# Tuning a minibinder against a bacterial DinB-like protein

The starting design is a 65-residue minibinder that lays its second helix against a bacterial DinB-like domain-containing protein, with further contacts from its first helix and its C-terminal loop. Every structure and binding effect described here is computed, not measured.

Target sequence: MPTQADKWRRRRIHKPSEEGERMTQEMQKPNADQARDLLRHTVATLAYRAGKALRGAPAHFSEFRPAETSRSAGQILTHLADLMDWALSIARGKEEWHNGPSLSWEEGVRRFFASLQAFDTYLASDSPLEAPVEKLFQGPVADALTHVGQIAMLRRLAGAPIRGESYFRADIVSGRVGLEQTPPKREFD

Starting design: NRIYDPLAERFLRLLEKERRGTATKSERANLIVLAFAFANRPEPVREAAKAFYDSLPPEDKTFFR

Computed backbone of the complex, before any changes:
């Protein structure tokens, strides 16, 4: 458990004083609403990229590991969902880490997207964020993106790679956080 | 003289365990994935991988949608 998580429970990132807001130049920093909107878009980006790596997996991919001592793809998928549950717990000010269950690939994919949806639903609501927006990205969202990359590499090692894509051009929309996404705009061989 | 491929070596070890009946469920799952991965590659294990993969029932070949 990182000690950093305990520091964030007391923060109030959505409640600047009226004097503090008047003393800040409007154009130098994103305000709390703009930062939250950006975070929400990073969650949609995660949904898009994860969905691509998770769809089309070969038979038994959940058990596949590159070495006997490595995590399997299924263990990485469990960790992805745990990260989203953790993100939501931090956002609510009641940080908790729980190791999730071993599930089939299909059940694990469903769990990940359910956890991701719960986090997006909270971000979309009027409920306060009890941790800085940048820490919610820096920790759970960025960690999840890294692990999606690991799954994409495992797909290649398993002989079932995903195609390269220009994600800058992808149709990524805040609030669209499910497994099913629009087709890629530009893929590479 | 050639660069060793650790996954090809692992495939061969798992295939031998399967032939002896000592492979665990997890080891068999990894063998199936590696057989798929190598069946169409120009590597020394391709023919063994293809033979094993082609012997599998459809449920071991079904991809997640």
């Amino acid at each position: 458990m990182p000690t950093q998580a305990d520091k964030w429970r007391r923060r109030r990132i959505h409640k600047p004083s009226e004097e503090g807001e008047r003393m800040t130049q409007e154009m130098q920093k994103p305000n709390a609403d703009q930062a939250r909107d950006l975070l929400r878009h990073t969650v949609a980006t995660l949904a898009y990229r994860a969905g691509k790596a998770l769809r089309g997996a070969p038979a038994h991919f959940s058990e596949f590991r590159p070495a006997e001592t490595s995590r399997s793809a299924g263990q990485i998928l469990t960790h992805l969902a745990d990260l989203m549950d953790w993100a939501l717990s931090i956002a609510r000010g009641k940080e908790e880490w729980h190791n999730g269950p071993s599930l089939s690939w299909e059940e694990g994919v469903r769990r990940f997207f359910a956890s991701l949806q719960a986090f997006d639903t909270y971000l979309a609501s009027d409920s306060p964020l009890e941790a800085p927006v940048e820490k919610l990205f820096q920790g759970p969202v960025a960690d999840a993106l890294t692990h999606v990359g690991q799954i994409a590499m495992l797909r290649r090692l398993a002989g079932a790679p995903i195609r390269g894509e220009s994600y800058f051009r992808a149709d990524i929309v805040s609030g669209r956080v499910g497994l099913e996404q629009t087709p890629p705009k530009r893929e590479f061989d | 003289n050639r660069i060793y491929d650790p996954l090809a070596e692992r495939f061969l070890r798992l295939l031998e365990k399967e032939r002896r009946g000592t492979a665990t469920k997890s080891e068999r799952a990894n063998l199936i994935v590696l057989a798929f991965a190598f069946a169409n590659r120009p590597e020394p294990v391709r023919e063994a991988a293809k033979a094993f993969y082609d012997s599998l029932p459809p449920e071991d070949k079904t991809f997640f949608r």

In the binder's second helix, A29, I32, V33, L34, F36 and A37 cover a patch formed by target H60, E63, F64, A158 and G159, while N30 hydrogen-bonds to the target backbone at E63 and R65. From the first helix, L7 rests on target P66 and L157, and R10 reaches target R65 and E68. In the binder's terminal loop, D60 hydrogen-bonds to target H60, F63 lies against target A57 and P58, and F64 meets target A57, W105 and E106.

Each round makes replacements in the template, meaning the best binder so far.

## Round 1

What does R to H at position 10 do? Predicted binding is essentially unchanged, and the template keeps R10.

The arginine forms a salt bridge with target E68 and a hydrogen bond to the backbone of target R65. Histidine only grazes those residues and target P66, while binder T62 gains a backbone hydrogen bond with target A59. The salt bridge therefore appears dispensable in this setting.

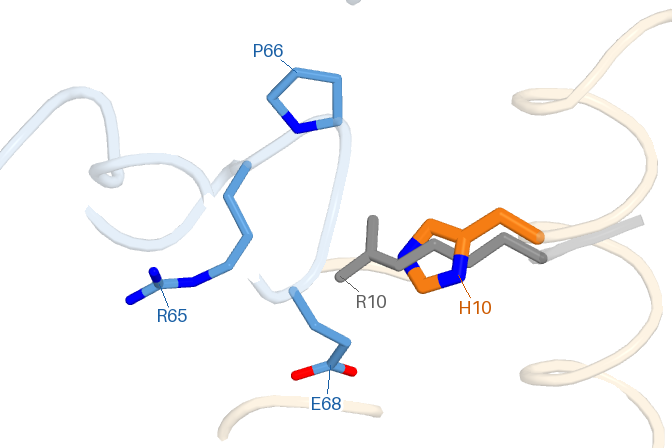
R to H at position 10 beside target R65, P66 and E68, with the old side chain gray, the new one orange and the target's residues blue. Each close-up shows one of several predicted models, with close polar atoms joined by dashes; the text goes by what most predictions agree on, which may be fewer bonds.

## Round 2

How does N to Q at position 40 fare? It is predicted to boost binding greatly, and Q40 enters the template.

N40, in the second helix, has no lasting contact with the target. Glutamine hydrogen-bonds to the backbone of target G159, probably because its extra methylene brings the same amide group within reach. Binder T62 also gains a backbone hydrogen bond with target A59, and binder F64 settles against target P58.

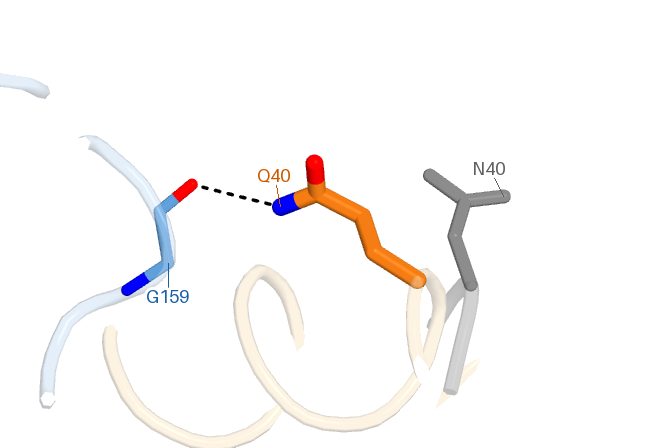
N to Q at position 40, with target G159.

## Round 3

What follows from F to E at position 64? Predicted affinity falls sharply, so the template stands.

Binder F64 makes backbone hydrogen bonds with target G56 and A57 and nestles against target A57, P58, W105 and E106. With glutamate, the binder cannot be placed reliably, so there are no new contacts from which to read a cause.

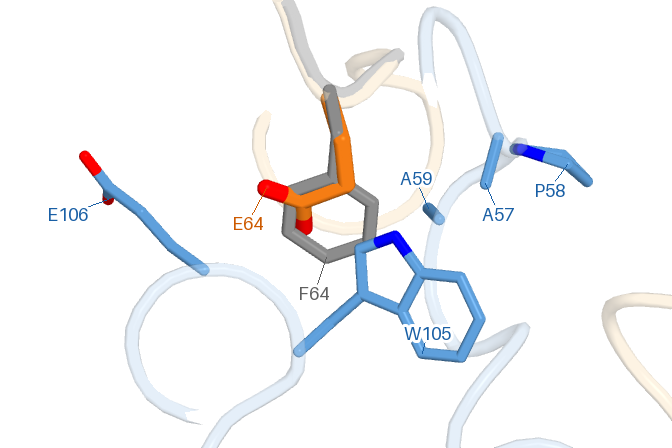
F to E at position 64, with target A57, P58, A59, W105 and E106.

## Round 4

What is the effect of R to A at position 20? The replacement is predicted to be harmful and is not kept.

Neither side chain at this first-helix position holds a contact with the target. In the terminal loop, binder F63 loses its packing against target A57, and binder F64 its packing against target A57 and P58. Those losses may matter, but their link to position 20 is unclear.

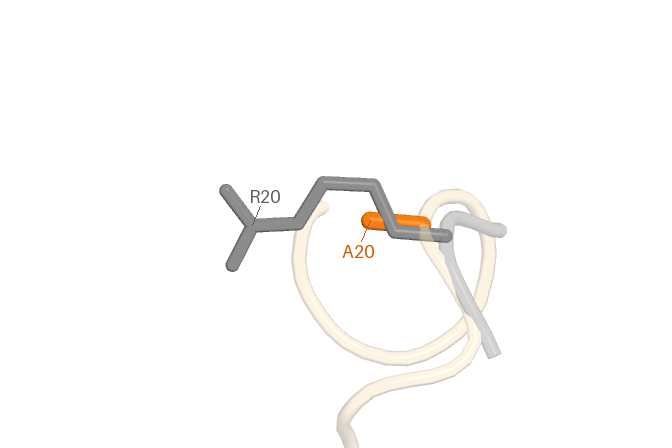
R to A at position 20, with no target residue near enough to draw.

## Round 5

What happens with R to P at position 2, Y to E at position 4 and F to E at position 64 together? The design is predicted to bind better, and all three replacements join the template.

Positions 2 and 4, in the binder's opening loop, have no stable target contact before or after. E64 keeps the backbone hydrogen bond with target A57 and lies against target A57 and W105, giving up target P58 and E106. The backbone bond with target G56 passes to binder R65, and binder T62 loses its bond with target A59.

The same glutamate alone is predicted to be very harmful in round 3, so its effect evidently depends on the accompanying replacements. The contacts do not reveal why, and no single replacement can take the credit.

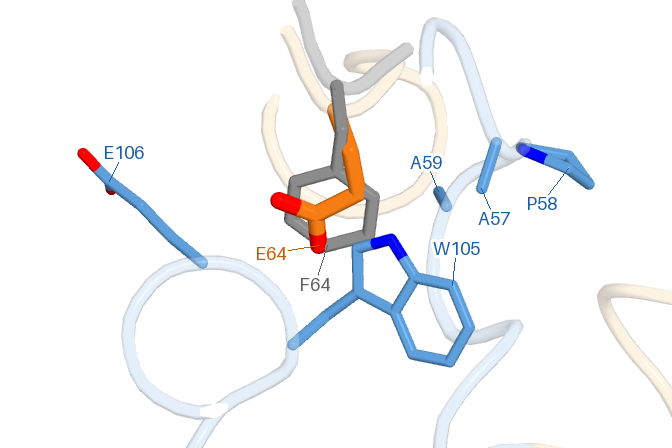
F to E at position 64, shown with target A57, P58, A59, W105 and E106.

## Round 6

How does E to D at position 64 compare? Predicted binding is reduced, and E64 stays.

Aspartate retains the backbone bond with target A57 and the contact with target W105, but no longer packs against A57. It also sits close to the negatively charged target E106. Repulsion there plausibly outweighs the regained backbone bond between binder T62 and target A59.

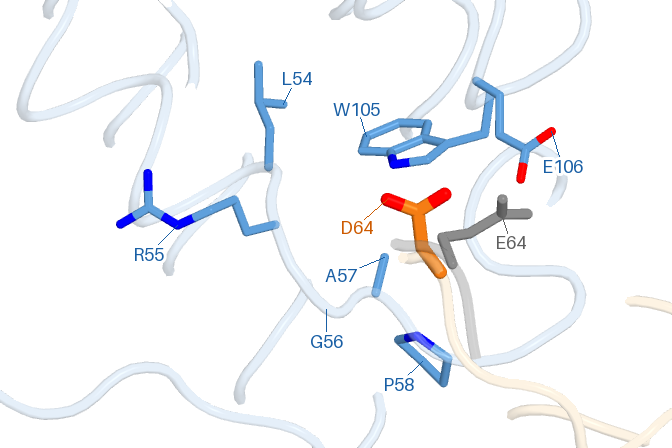
E to D at position 64, with target residues including G56, A57, P58, W105 and E106.

## Round 7

What does V do in place of the aromatic ring, with F to V at position 36? It is predicted to diminish binding severely, and the template keeps F36.

From the second helix, the phenylalanine covers target P58 and G159. The valine design yields no trustworthy placement. Proline and glycine offer good surfaces for a flat ring, which a short, branched side chain probably cannot span.

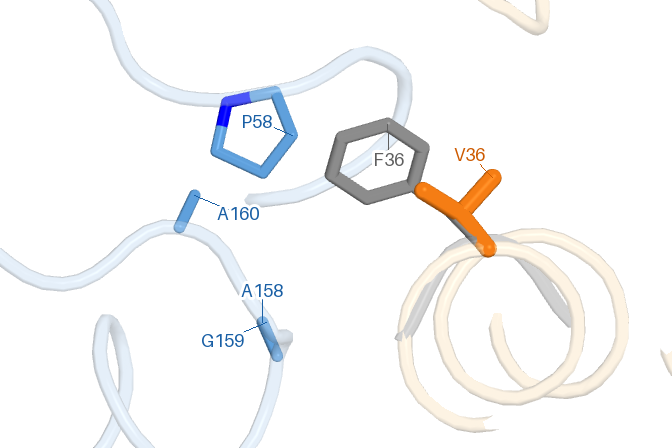
F to V at position 36, with target P58, A158, G159 and A160.

## Round 8

What comes of F to R at position 36? This design is predicted to bind worse, leaving the template as it is.

Arginine only brushes target P58, A158 and G159, suggesting that length cannot substitute for the ring's broad nonpolar face. In the terminal loop, binder T62 regains its bond with target A59, and the bond with target G56 shifts from binder R65 to E64.

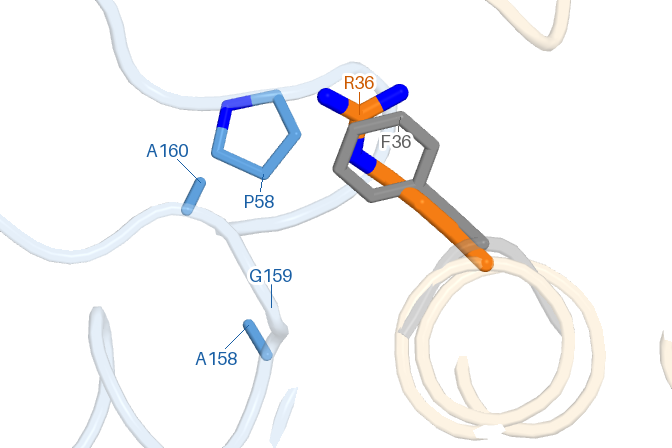
F to R at position 36, with target P58, A158, G159 and A160.

## Round 9

How does V to I at position 33 turn out? Predicted affinity falls, and V33 remains.

Valine, in the second helix, fits against target H60, F64 and A158. Isoleucine keeps these partners and adds target P58. Binder R41 gains a hydrogen bond to the backbone of target L157, and the loop's bonds rearrange as in round 8. The added contacts do not explain the result, though the extra carbon may crowd an already filled site.

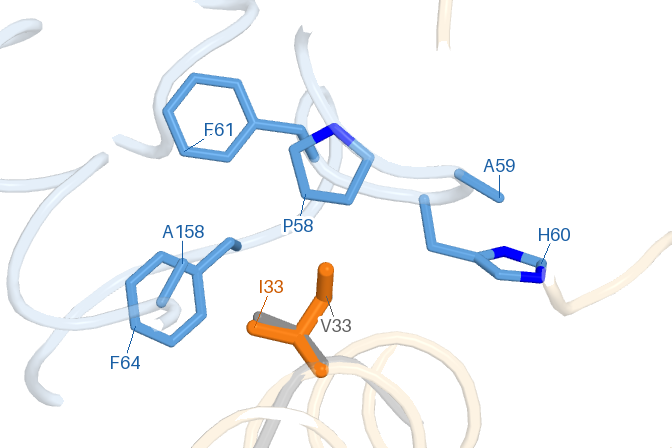
V to I at position 33, with target P58, A59, H60, F61, F64 and A158.

## Round 10

What is the result of A to M at position 37? Predicted binding is greatly reduced, so the template retains A37.

This second-helix alanine sits against target A158. Methionine touches target G159 as well, but binder L7 loses contact with target L157. The longer side chain may wedge apart surfaces that alanine allows to meet.

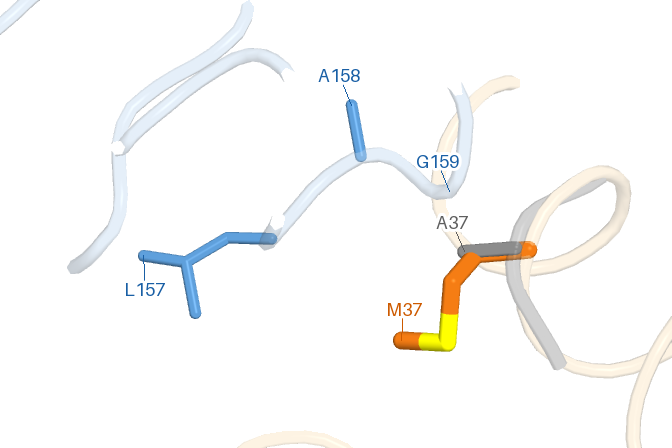
A to M at position 37, with target L157, A158 and G159.

## Round 11

What does E to G at position 43 do? It is predicted to be helpful, and G43 is carried into the template.

Neither residue at this loop position steadily engages the target, and binder R65 loses its backbone bond with target G56, so the contacts leave the gain unexplained. Greater backbone freedom or the removal of a negative charge might contribute.

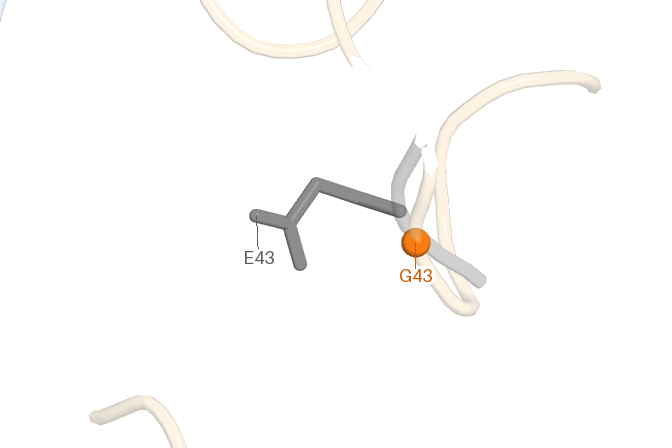
E to G at position 43, with no target residue near enough to draw.

## Round 12

How do R to Q at position 13, I to T at position 32 and A to M at position 37 fare together? The design is predicted to bind far worse, and none is kept.

In the template, first-helix R13 has no regular target partner, I32 leans on target H60, and A37 meets target A158. The variant's position on the target is too uncertain to interpret. Round 10 makes methionine a likely contributor, but the effects of the other two replacements cannot be separated.

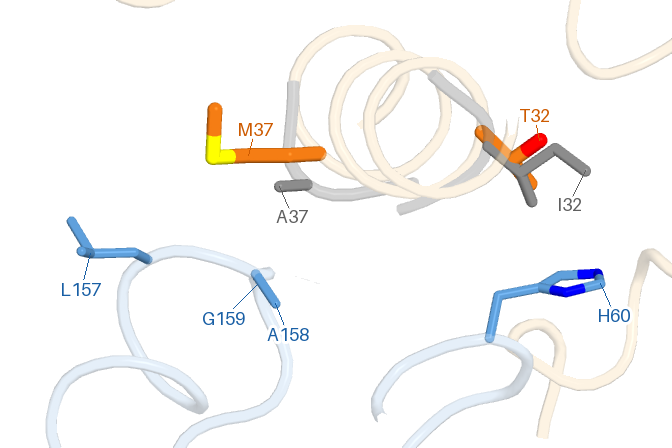
A to M at position 37 and I to T at position 32, with target H60, L157, A158 and G159.

## Round 13

What follows from L to Y at position 7, R to M at position 13 and E to M at position 64? Predicted affinity falls steeply, and the template is unaltered.

No dependable bound arrangement emerges. The set changes both L7, which rests on target P66 and L157, and E64, which meets target A57 and W105, along with the unengaged R13. Any of them could share in the loss.

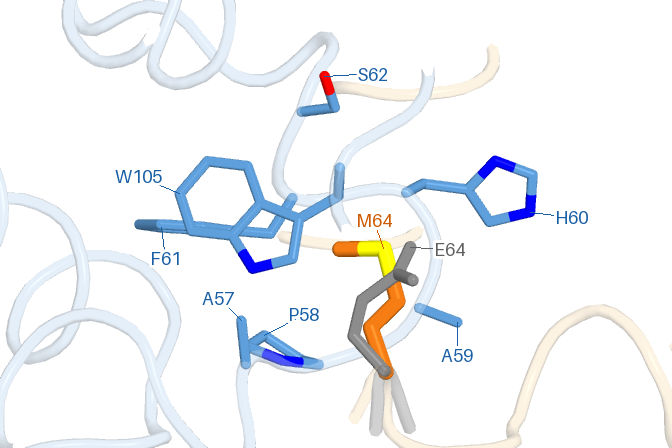
E to M at position 64, with target residues including A57, P58, H60 and W105.

## Round 14

What is the effect of L to F at position 7? It is predicted to diminish binding, and L7 stays.

Both side chains lie against target P66 and L157, so the contacts alone give no reason. Leucine may simply fit this nonpolar spot better than a larger, rigid ring.

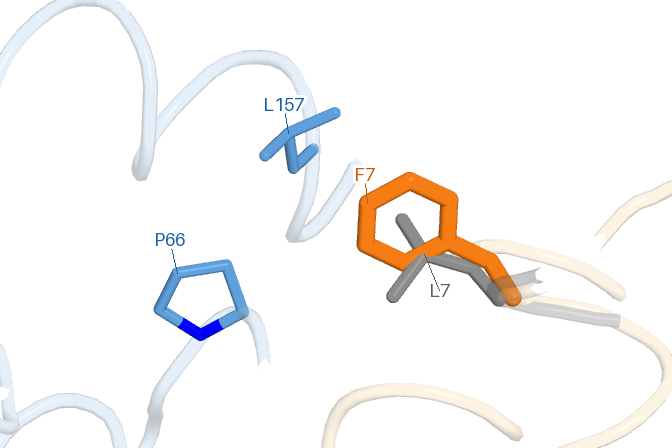
L to F at position 7, with target P66 and L157.

## Round 15

How does R to A at position 20 fare on the current template? It is predicted to be harmless but brings no clear gain, so R20 remains.

Again neither residue makes lasting contact with the target. This time the terminal loop loses no packing, which may account for the difference from round 4.

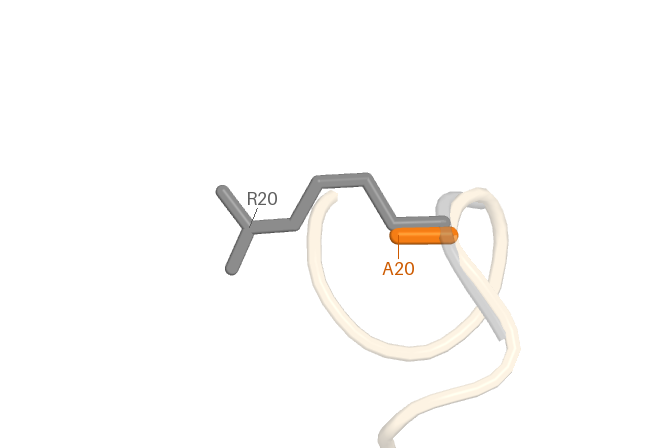
R to A at position 20, with no target residue close enough to show.

## The resulting design

The best design overall is the template from round 11, which is predicted to bind far better than the start. It carries R to P at position 2, Y to E at position 4, N to Q at position 40, E to G at position 43 and F to E at position 64.

Final design: NPIEDPLAERFLRLLEKERRGTATKSERANLIVLAFAFAQRPGPVREAAKAFYDSLPPEDKTFER

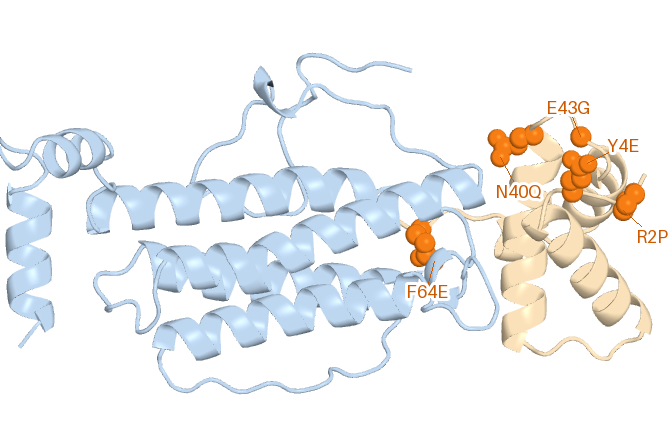
The whole final complex, with the target pale blue, the binder pale orange and the side chains that differ from the start as orange spheres.

## What this target wants from a binder

The predictions favor closely fitted nonpolar side chains: an aromatic ring at binder position 36 over target P58, valine at 33 against target H60, F64 and A158, a small residue at 37 against target A158, and leucine at 7 on target P66 and L157. They disfavor the bulkier residues tried at 7, 33 and 37, and valine or arginine at 36.

Among polar contacts, they favor glutamine at 40, which reaches the backbone of target G159. Binder N30 and D60 also supply hydrogen bonds, though neither is varied, and position 10 tolerates histidine.

The terminal loop follows target A57, P58 and W105. At binder position 64, the predictions prefer glutamate to aspartate, which approaches target E106, but glutamate succeeds only alongside the replacements at 2 and 4. Those positions and the favored glycine at 43 make no steady target contact, so each replacement is best judged within the whole binder.